# A nanobody against the strands and loops of YfaZ

On YfaZ, a protein from Pseudomonadota, this nanobody covers a stretch of beta strands and their adjoining loops, a surface that mixes charged, polar and hydrophobic side chains.

The target: MLRKILAISLMSVATLSSADTLDIGLSNTTAQFKYGVASGLAGKSEMYAELMYNDKNSIIGGVGLLVANDEMNVPGLTIGVGGKAVVAIIKETPARNKASAIALGAQVRYELPSERRLAFAGELYLAPKIITYGDADRYQQYGARAEFSISPQVQVYGGYRKTWFVLKNTSTEAVLINGPHLGVQLSF

The starting nanobody: DVQLVESGGGLVQPGGSLRLSCAASGFTFSDYAMGWFRQAPGKEREFIGAISWDGDWTFYAISEKGRFTISRDNSKNTLYLQMNSLRPEDTAVYYCAKIFRGFRYNPLRADYWGQGTLVTVSS

Predicted complex (target, then binder):
Amino acid sequence: MLRKILAISLMSVATLSSADTLDIGLSNTTAQFKYGVASGLAGKSEMYAELMYNDKNSIIGGVGLLVANDEMNVPGLTIGVGGKAVVAIIKETPARNKASAIALGAQVRYELPSERRLAFAGELYLAPKIITYGDADRYQQYGARAEFSISPQVQVYGGYRKTWFVLKNTSTEAVLINGPHLGVQLSF
Amino acid sequence: DVQLVESGGGLVQPGGSLRLSCAASGFTFSDYAMGWFRQAPGKEREFIGAISWDGDWTFYAISEKGRFTISRDNSKNTLYLQMNSLRPEDTAVYYCAKIFRGFRYNPLRADYWGQGTLVTVSS
Repeated sequence: MLRKILAISLMSVATLSSADTLDIGLSNTTAQFKYGVASGLAGKSEMYAELMYNDKNSIIGGVGLLVANDEMNVPGLTIGVGGKAVVAIIKETPARNKASAIALGAQVRYELPSERRLAFAGELYLAPKIITYGDADRYQQYGARAEFSISPQVQVYGGYRKTWFVLKNTSTEAVLINGPHLGVQLSF
Repeated sequence: DVQLVESGGGLVQPGGSLRLSCAASGFTFSDYAMGWFRQAPGKEREFIGAISWDGDWTFYAISEKGRFTISRDNSKNTLYLQMNSLRPEDTAVYYCAKIFRGFRYNPLRADYWGQGTLVTVSS
């Protein structure tokens, strides 16, 4: 029953989907997953769900929207702004912490004009105290990666990401992700 | 304004061939991947294939493998679709599409479409 329900759901999504991506990133200490779908909300956009897990058994998951503009009169350049809602179970400190945030951010992606299989991407997300909830006062994430297209549907990448909360009571940082990673993105 | 104008459609007998063209304007053609889609009467628009900005990579739907060839001429801002061994099931309106570059490249993601050109395959 469950496998048939999952198969029907996947077939339904595939028949109604307007372009999907699956992104899997790994490091020594983290696993990161992102599933994105094309969207028309607020213009040319992507809706996505993400899940990150680390070696301290902390989990952060989220859903977001990213509105993009690739018509900047700079060959290969895409810029975008968006937001995401994240929830986390934080185990980086002796006391267990739970937090959520509504983060706003920007992303940039640049395909090298002389070799468009090679791209560089950056991201920045911030949630100040007023839109961070639970045991934390702030959420921040930034990262950069270099991407290489093996085929039109398969990209591999290497990059760096830092994702952390600033905790309420001590203003200490709970760093969930900090370091280099490798990954693959599949498009379908 | 982005404009995509398809041409070359018409009536052809089964087993025949047609070459469709798409004239592009209003954007830097050589900066974007391009795609072909079609819509048969009463059906959803379906993906045929896409070609990278420089023409080096092509990607086709599995059902169209071997019969259709996509090419482009960046000096003429023109996208082409060569269709061979045509069947009555290929009867549809054929659309040229500009592929959205985005943050997560996907050759199925189109942001602009042409008006279409009708291809009818019948005896």

Numbering runs sequentially along each chain and follows no antibody scheme. All structures and changes in binding here are computed, not measured. Each variant is built on the running best and compared with it.

## CDR3 and the neighbouring CDR2

The first variant pairs W57Y in CDR2 with N106Y in CDR3. The binder's Trp57 rests on target Arg117 and Ser149 through Pro152, while its Asn106 touches target Ala19 and Ser187 and hydrogen-bonds to Asp20's backbone. Taken together, the mutations appear to strongly disfavor predicted binding. Tyr57 covers less surface, Tyr106 shifts to target Thr21 and Glu46, and binder Arg104 loses its salt bridge to that glutamate. Either mutation could be responsible.

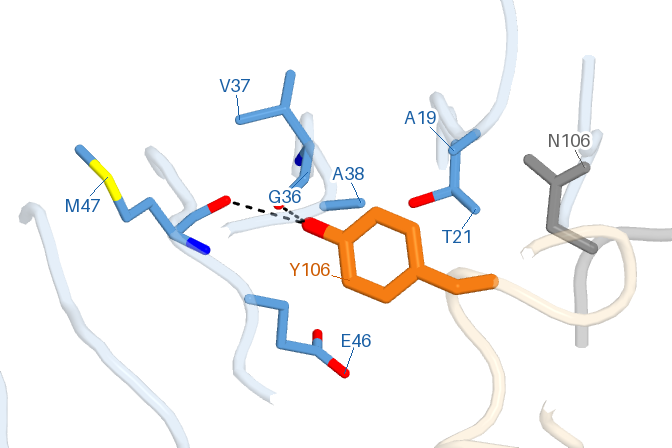
N106Y near target Ala19, Thr21 and Glu46, with the old side chain gray, the new one orange and target residues blue. In every panel, a dashed line is a polar contact in that particular model; a bond that most other predictions lack is treated as absent in the text.

R101N changes a CDR3 arginine that hydrogen-bonds with target Asp70, Leu77 and Thr78 and lies against Gly76 and Glu111. The prediction: likely a poorer binder than the running best. Asparagine retains only target Asp70, probably because it is too short to span the site.

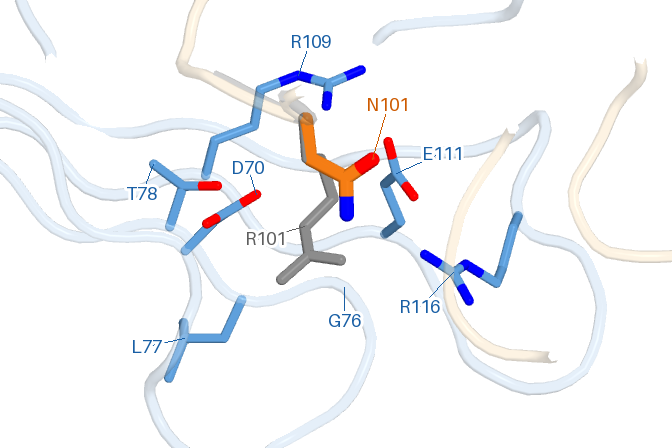
R101N among target Asp70, Leu77, Thr78 and Glu111.

R104F replaces the CDR3 arginine that pairs with target Glu46 and touches Thr21, Lys34 and Gln185. Binding-wise, the variant is predicted to be improved, and it becomes the running best. Phe104 lies against target Thr21, Lys34, Gly36, Glu46 and Tyr48, with a backbone hydrogen bond to Glu46. Ring packing and relief from the lysine's positive charge plausibly outweigh the lost salt bridge.

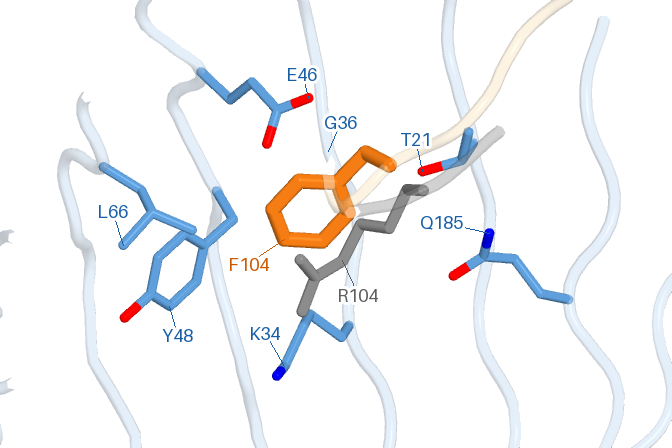
R104F beside target Lys34, Glu46 and Tyr48.

D31Q and R101H come together. Asp31, in CDR1, touches target Pro75, bonds to Gly76's backbone and forms a salt bridge with Arg116; binder Arg101 spans target Asp70 to Thr78. My guess, from the modelling, is that the pair weakens binding. Gln31 loses the salt bridge and the glycine bond, while His101 bonds to target Glu111 but misses Leu77. Both losses may matter.

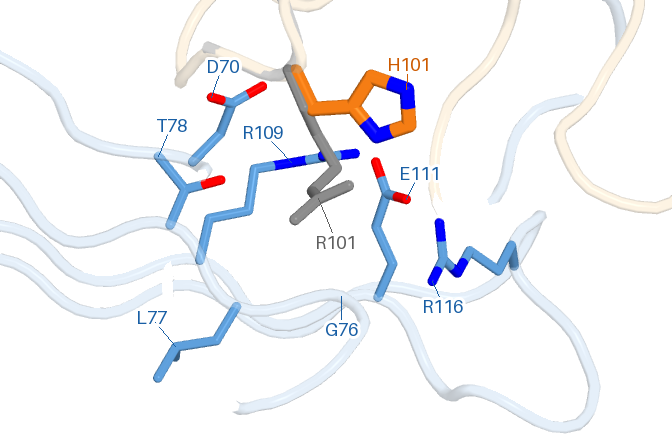
R101H near target Asp70, Leu77 and Glu111.

F59M alters a CDR2 ring resting on target Pro152 and Gln153. When it is introduced, predicted binding holds steady, and the mutation is not kept. Methionine touches only the glutamine, suggesting that this proline contact adds little.

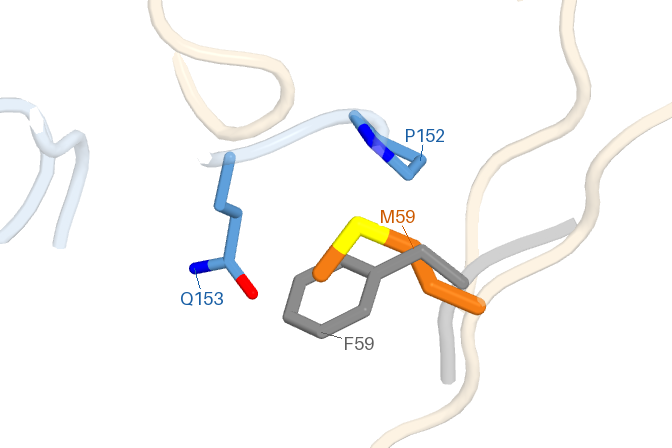
F59M beside target Pro152 and Gln153.

## Around the target's Lys44 and Asp70

D111Y replaces a CDR3 aspartate that forms a salt bridge with target Lys44 but sits near the acidic Asp70 and Glu71. Taken on its own, it appears to disfavor binding in the model. Tyrosine bonds to the target backbone at Ser39 and Ser45, which apparently cannot repay the loss of that bridge and another between binder Lys98 and target Asp70.

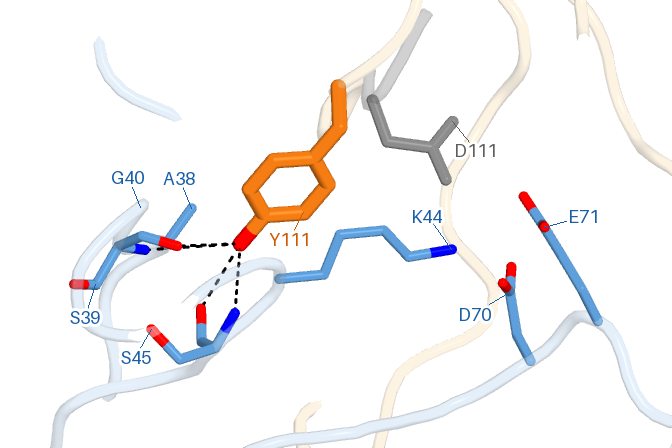
D111Y among target Ser39, Lys44, Ser45 and Asp70.

R101K keeps the positive charge of the arginine that bonds to target Asp70, Leu77 and Thr78. The computed verdict: likely a poorer binder than the running best. Lysine forms a salt bridge with target Glu111 but lets go of Asp70 and Leu77. Charge alone seems unable to replace arginine's fan of hydrogen-bond donors.

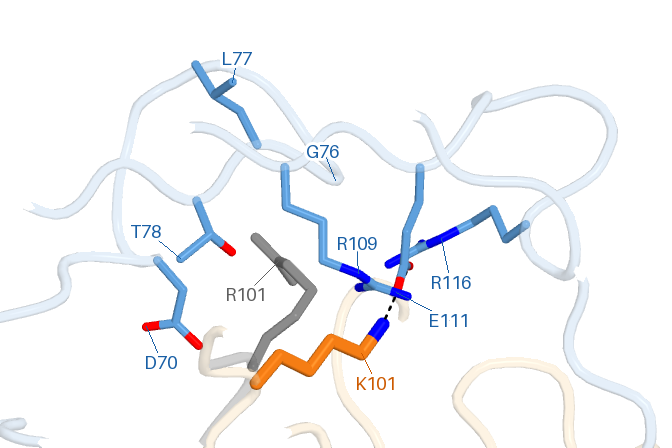
R101K near target Asp70, Thr78 and Glu111.

F100M changes a CDR3 ring set against target Lys44, Glu46, Ala68 and Asp70. Binding-wise, the variant is expected to be impaired. Methionine keeps only the lysine contact, so a flexible chain seems a poor substitute for a broad, flat face.

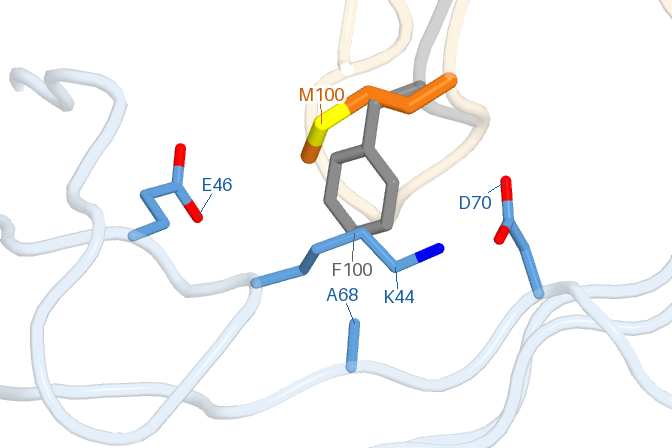
F100M among target Lys44, Glu46, Ala68 and Asp70.

F100Q puts a polar amide in place of that same ring. Going by the prediction, my guess is that it greatly weakens binding. Glutamine only grazes target Lys44 and Asp70, and binder Arg101 loses its bonds to target Thr78. The ring may both fill this patch and position its neighbour.

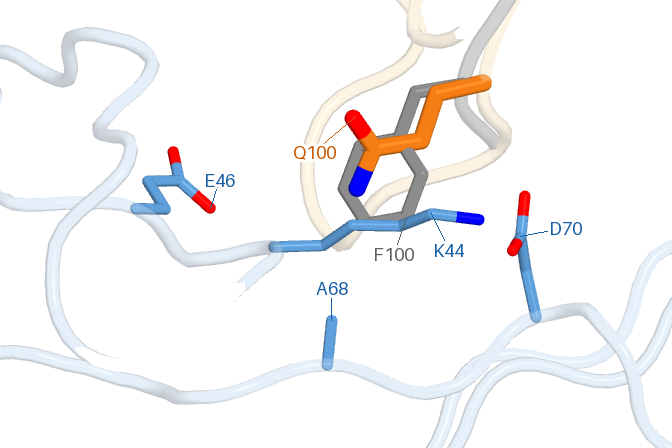
F100Q beside target Lys44, Ala68 and Asp70.

## The middle of CDR3 across the strands

The next variant combines F103L and Y105P. Phe103 covers a target patch including Leu66, Ala68, Thr78 through Gly80, and Val108, while the backbone of binder Tyr105 bonds to target Ser187. When both enter the running best, predicted binding improves, and both are carried forward. Leu103 keeps much of the patch, and Pro105 adds contact with target Arg109 and a backbone bond to Gln185. Proline may steady the loop, though neither mutation can take sole credit.

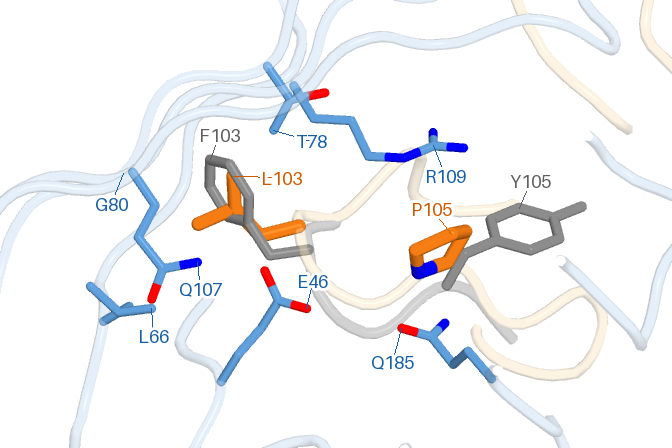
F103L and Y105P near target Leu66, Thr78, Arg109 and Gln185.

P107M replaces a proline touching target Pro152 and Gln153. Taken on its own, it appears binding-neutral in the model and is left behind. Methionine holds only the target proline, hinting that this position has some latitude.

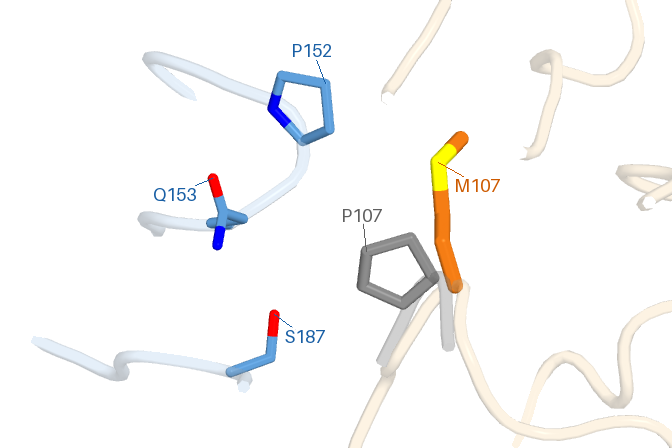
P107M beside target Pro152, Gln153 and Ser187.

G102N arrives with R109K. Binder Gly102 just brushes target Glu46, Thr78 and Arg109. The binder's own Arg109 touches target Ala19 and Ala38, bonds to Ser45's backbone and pairs with Glu46. The prediction: likely a far poorer binder than the running best. The model cannot place this variant reliably, so contacts offer no explanation.

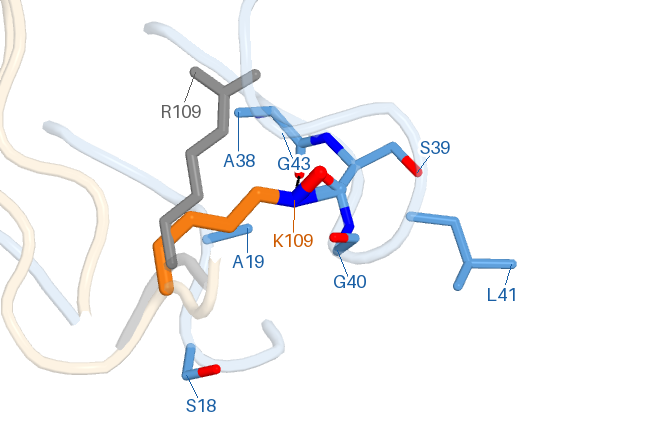
The binder's R109K near target Ala19, Ala38 and Ser39.

## CDR1 and CDR2 against the target's loops

W53Q changes a CDR2 tryptophan leaning on target Arg116. My guess from the computation is that it leaves binding unchanged, so tryptophan stays. Glutamine bonds to target Glu111 and Arg116, and that arginine trades a salt bridge with binder Asp31 for one with binder Asp54. Gains and losses may cancel.

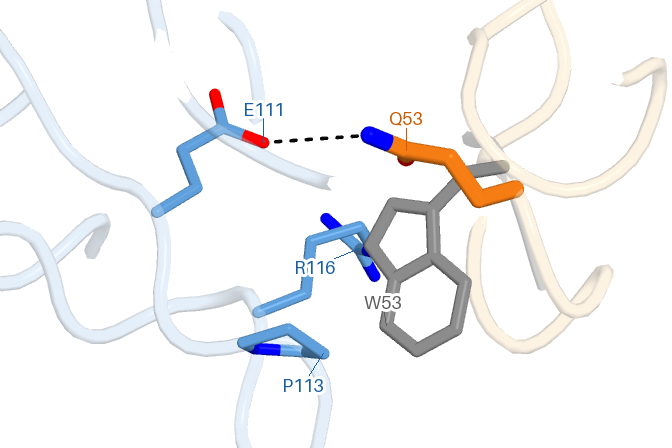
W53Q among target Glu111, Pro113 and Arg116.

Y32H replaces a CDR1 tyrosine that touches target Asp70 and bonds to its backbone. When it is introduced, modelled binding improves, and it joins the running best. Histidine hydrogen-bonds to both target Asp70 and Glu71, and binder Thr28 also engages that glutamate. The smaller polar ring probably fits this acidic loop better.

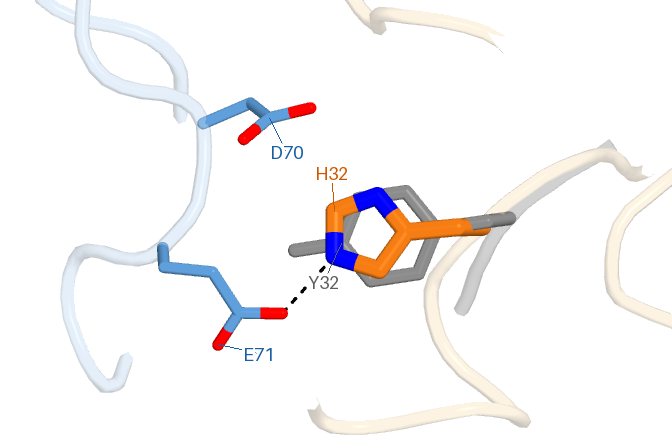
Y32H beside target Asp70 and Glu71.

## CDR3's backbone and side chains

P105A changes the proline that rests on target Arg109 and makes backbone bonds to Gln185 and Ser187. With it in the running best, predicted binding declines. Alanine keeps the arginine contact but loses both bonds, consistent with proline holding the backbone in a useful shape.

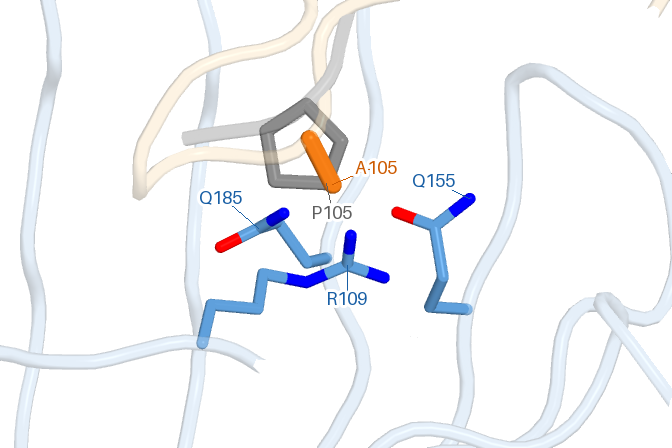
P105A near target Arg109, Gln155 and Gln185.

R101Y puts a ring where arginine bonds to target Asp70, Leu77 and Thr78. Taken on its own, it appears to disfavor computed binding. Tyrosine touches only target Glu111, presumably unable to reproduce arginine's hydrogen-bond geometry.

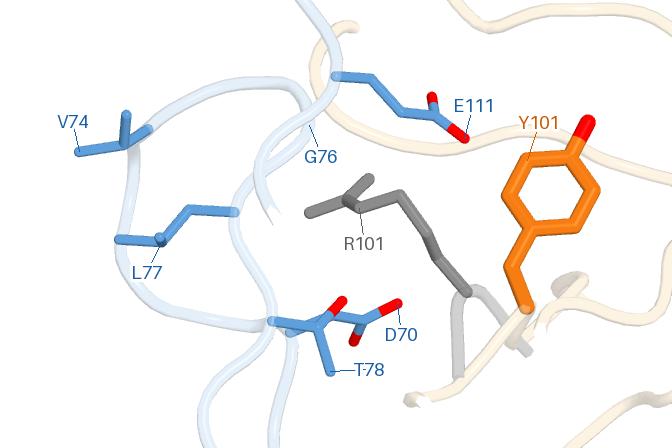
R101Y among target Asp70, Leu77, Thr78 and Glu111.

F104R is paired with A110P. Phe104 contacts target Thr21, Gly36, Glu46, Tyr48 and Leu66, while binder Ala110 has no lasting partner on the target. The expectation: likely a poorer binder than the running best. Arg104 regains its salt bridge to target Glu46, but loses most of the ring's packing and again sits near Lys34. That agrees with the earlier R104F result, although Pro110, also without steady contact, could contribute through loop shape.

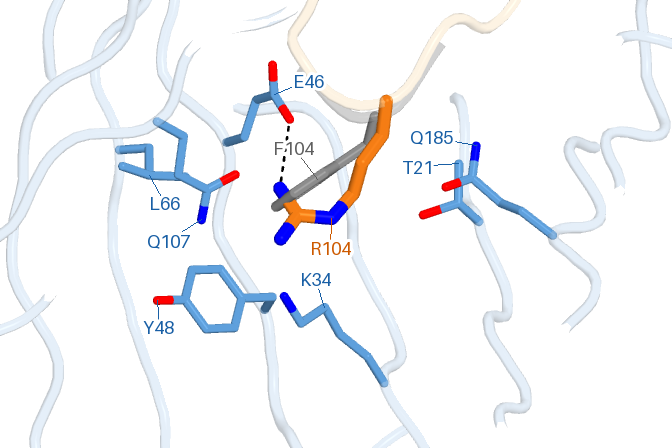
F104R beside target Lys34, Glu46 and Tyr48.

## What YfaZ wants from a binder

The best design overall carries Y32H, F103L, R104F and Y105P. It is predicted to bind far better than the starting nanobody, with a confidently modelled interface.

Its sequence: DVQLVESGGGLVQPGGSLRLSCAASGFTFSDHAMGWFRQAPGKEREFIGAISWDGDWTFYAISEKGRFTISRDNSKNTLYLQMNSLRPEDTAVYYCAKIFRGLFPNPLRADYWGQGTLVTVSS

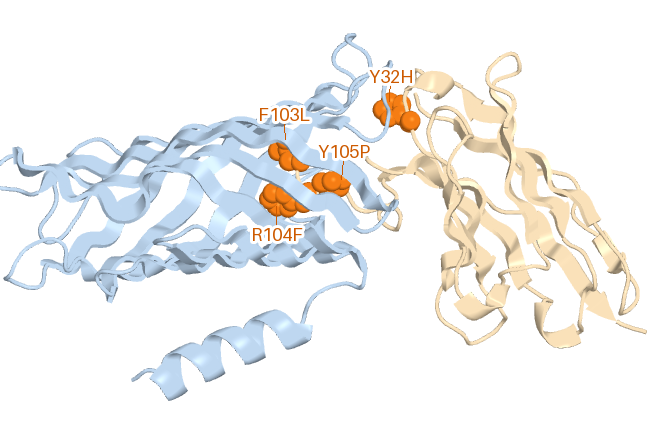
The final complex, with the target pale blue, the binder pale orange and side chains that differ from the start as orange spheres.

The predictions favor an interface carried mainly by CDR3. They prefer phenylalanine at binder position 100, over target Lys44 and Ala68, and at position 104, beside target Lys34 and Tyr48. Position 101 does best with arginine's reach and hydrogen-bond donors, and position 111 with an acid facing target Lys44. Hydrophobic Leu103 and rigid Pro105 are favored as a pair, and in CDR1, His32 suits the target's acidic Asp70 and Glu71.

Binder positions 53, 59 and 107 each tolerate the one alternative tried. The predictions argue against flexible or polar replacements at 100, asparagine, lysine or tyrosine at 101, arginine at 104, alanine at 105 and tyrosine at 111. They also favor keeping the binder's Asp31, Trp57, Gly102, Asn106 and Arg109, though that evidence comes only from paired mutations.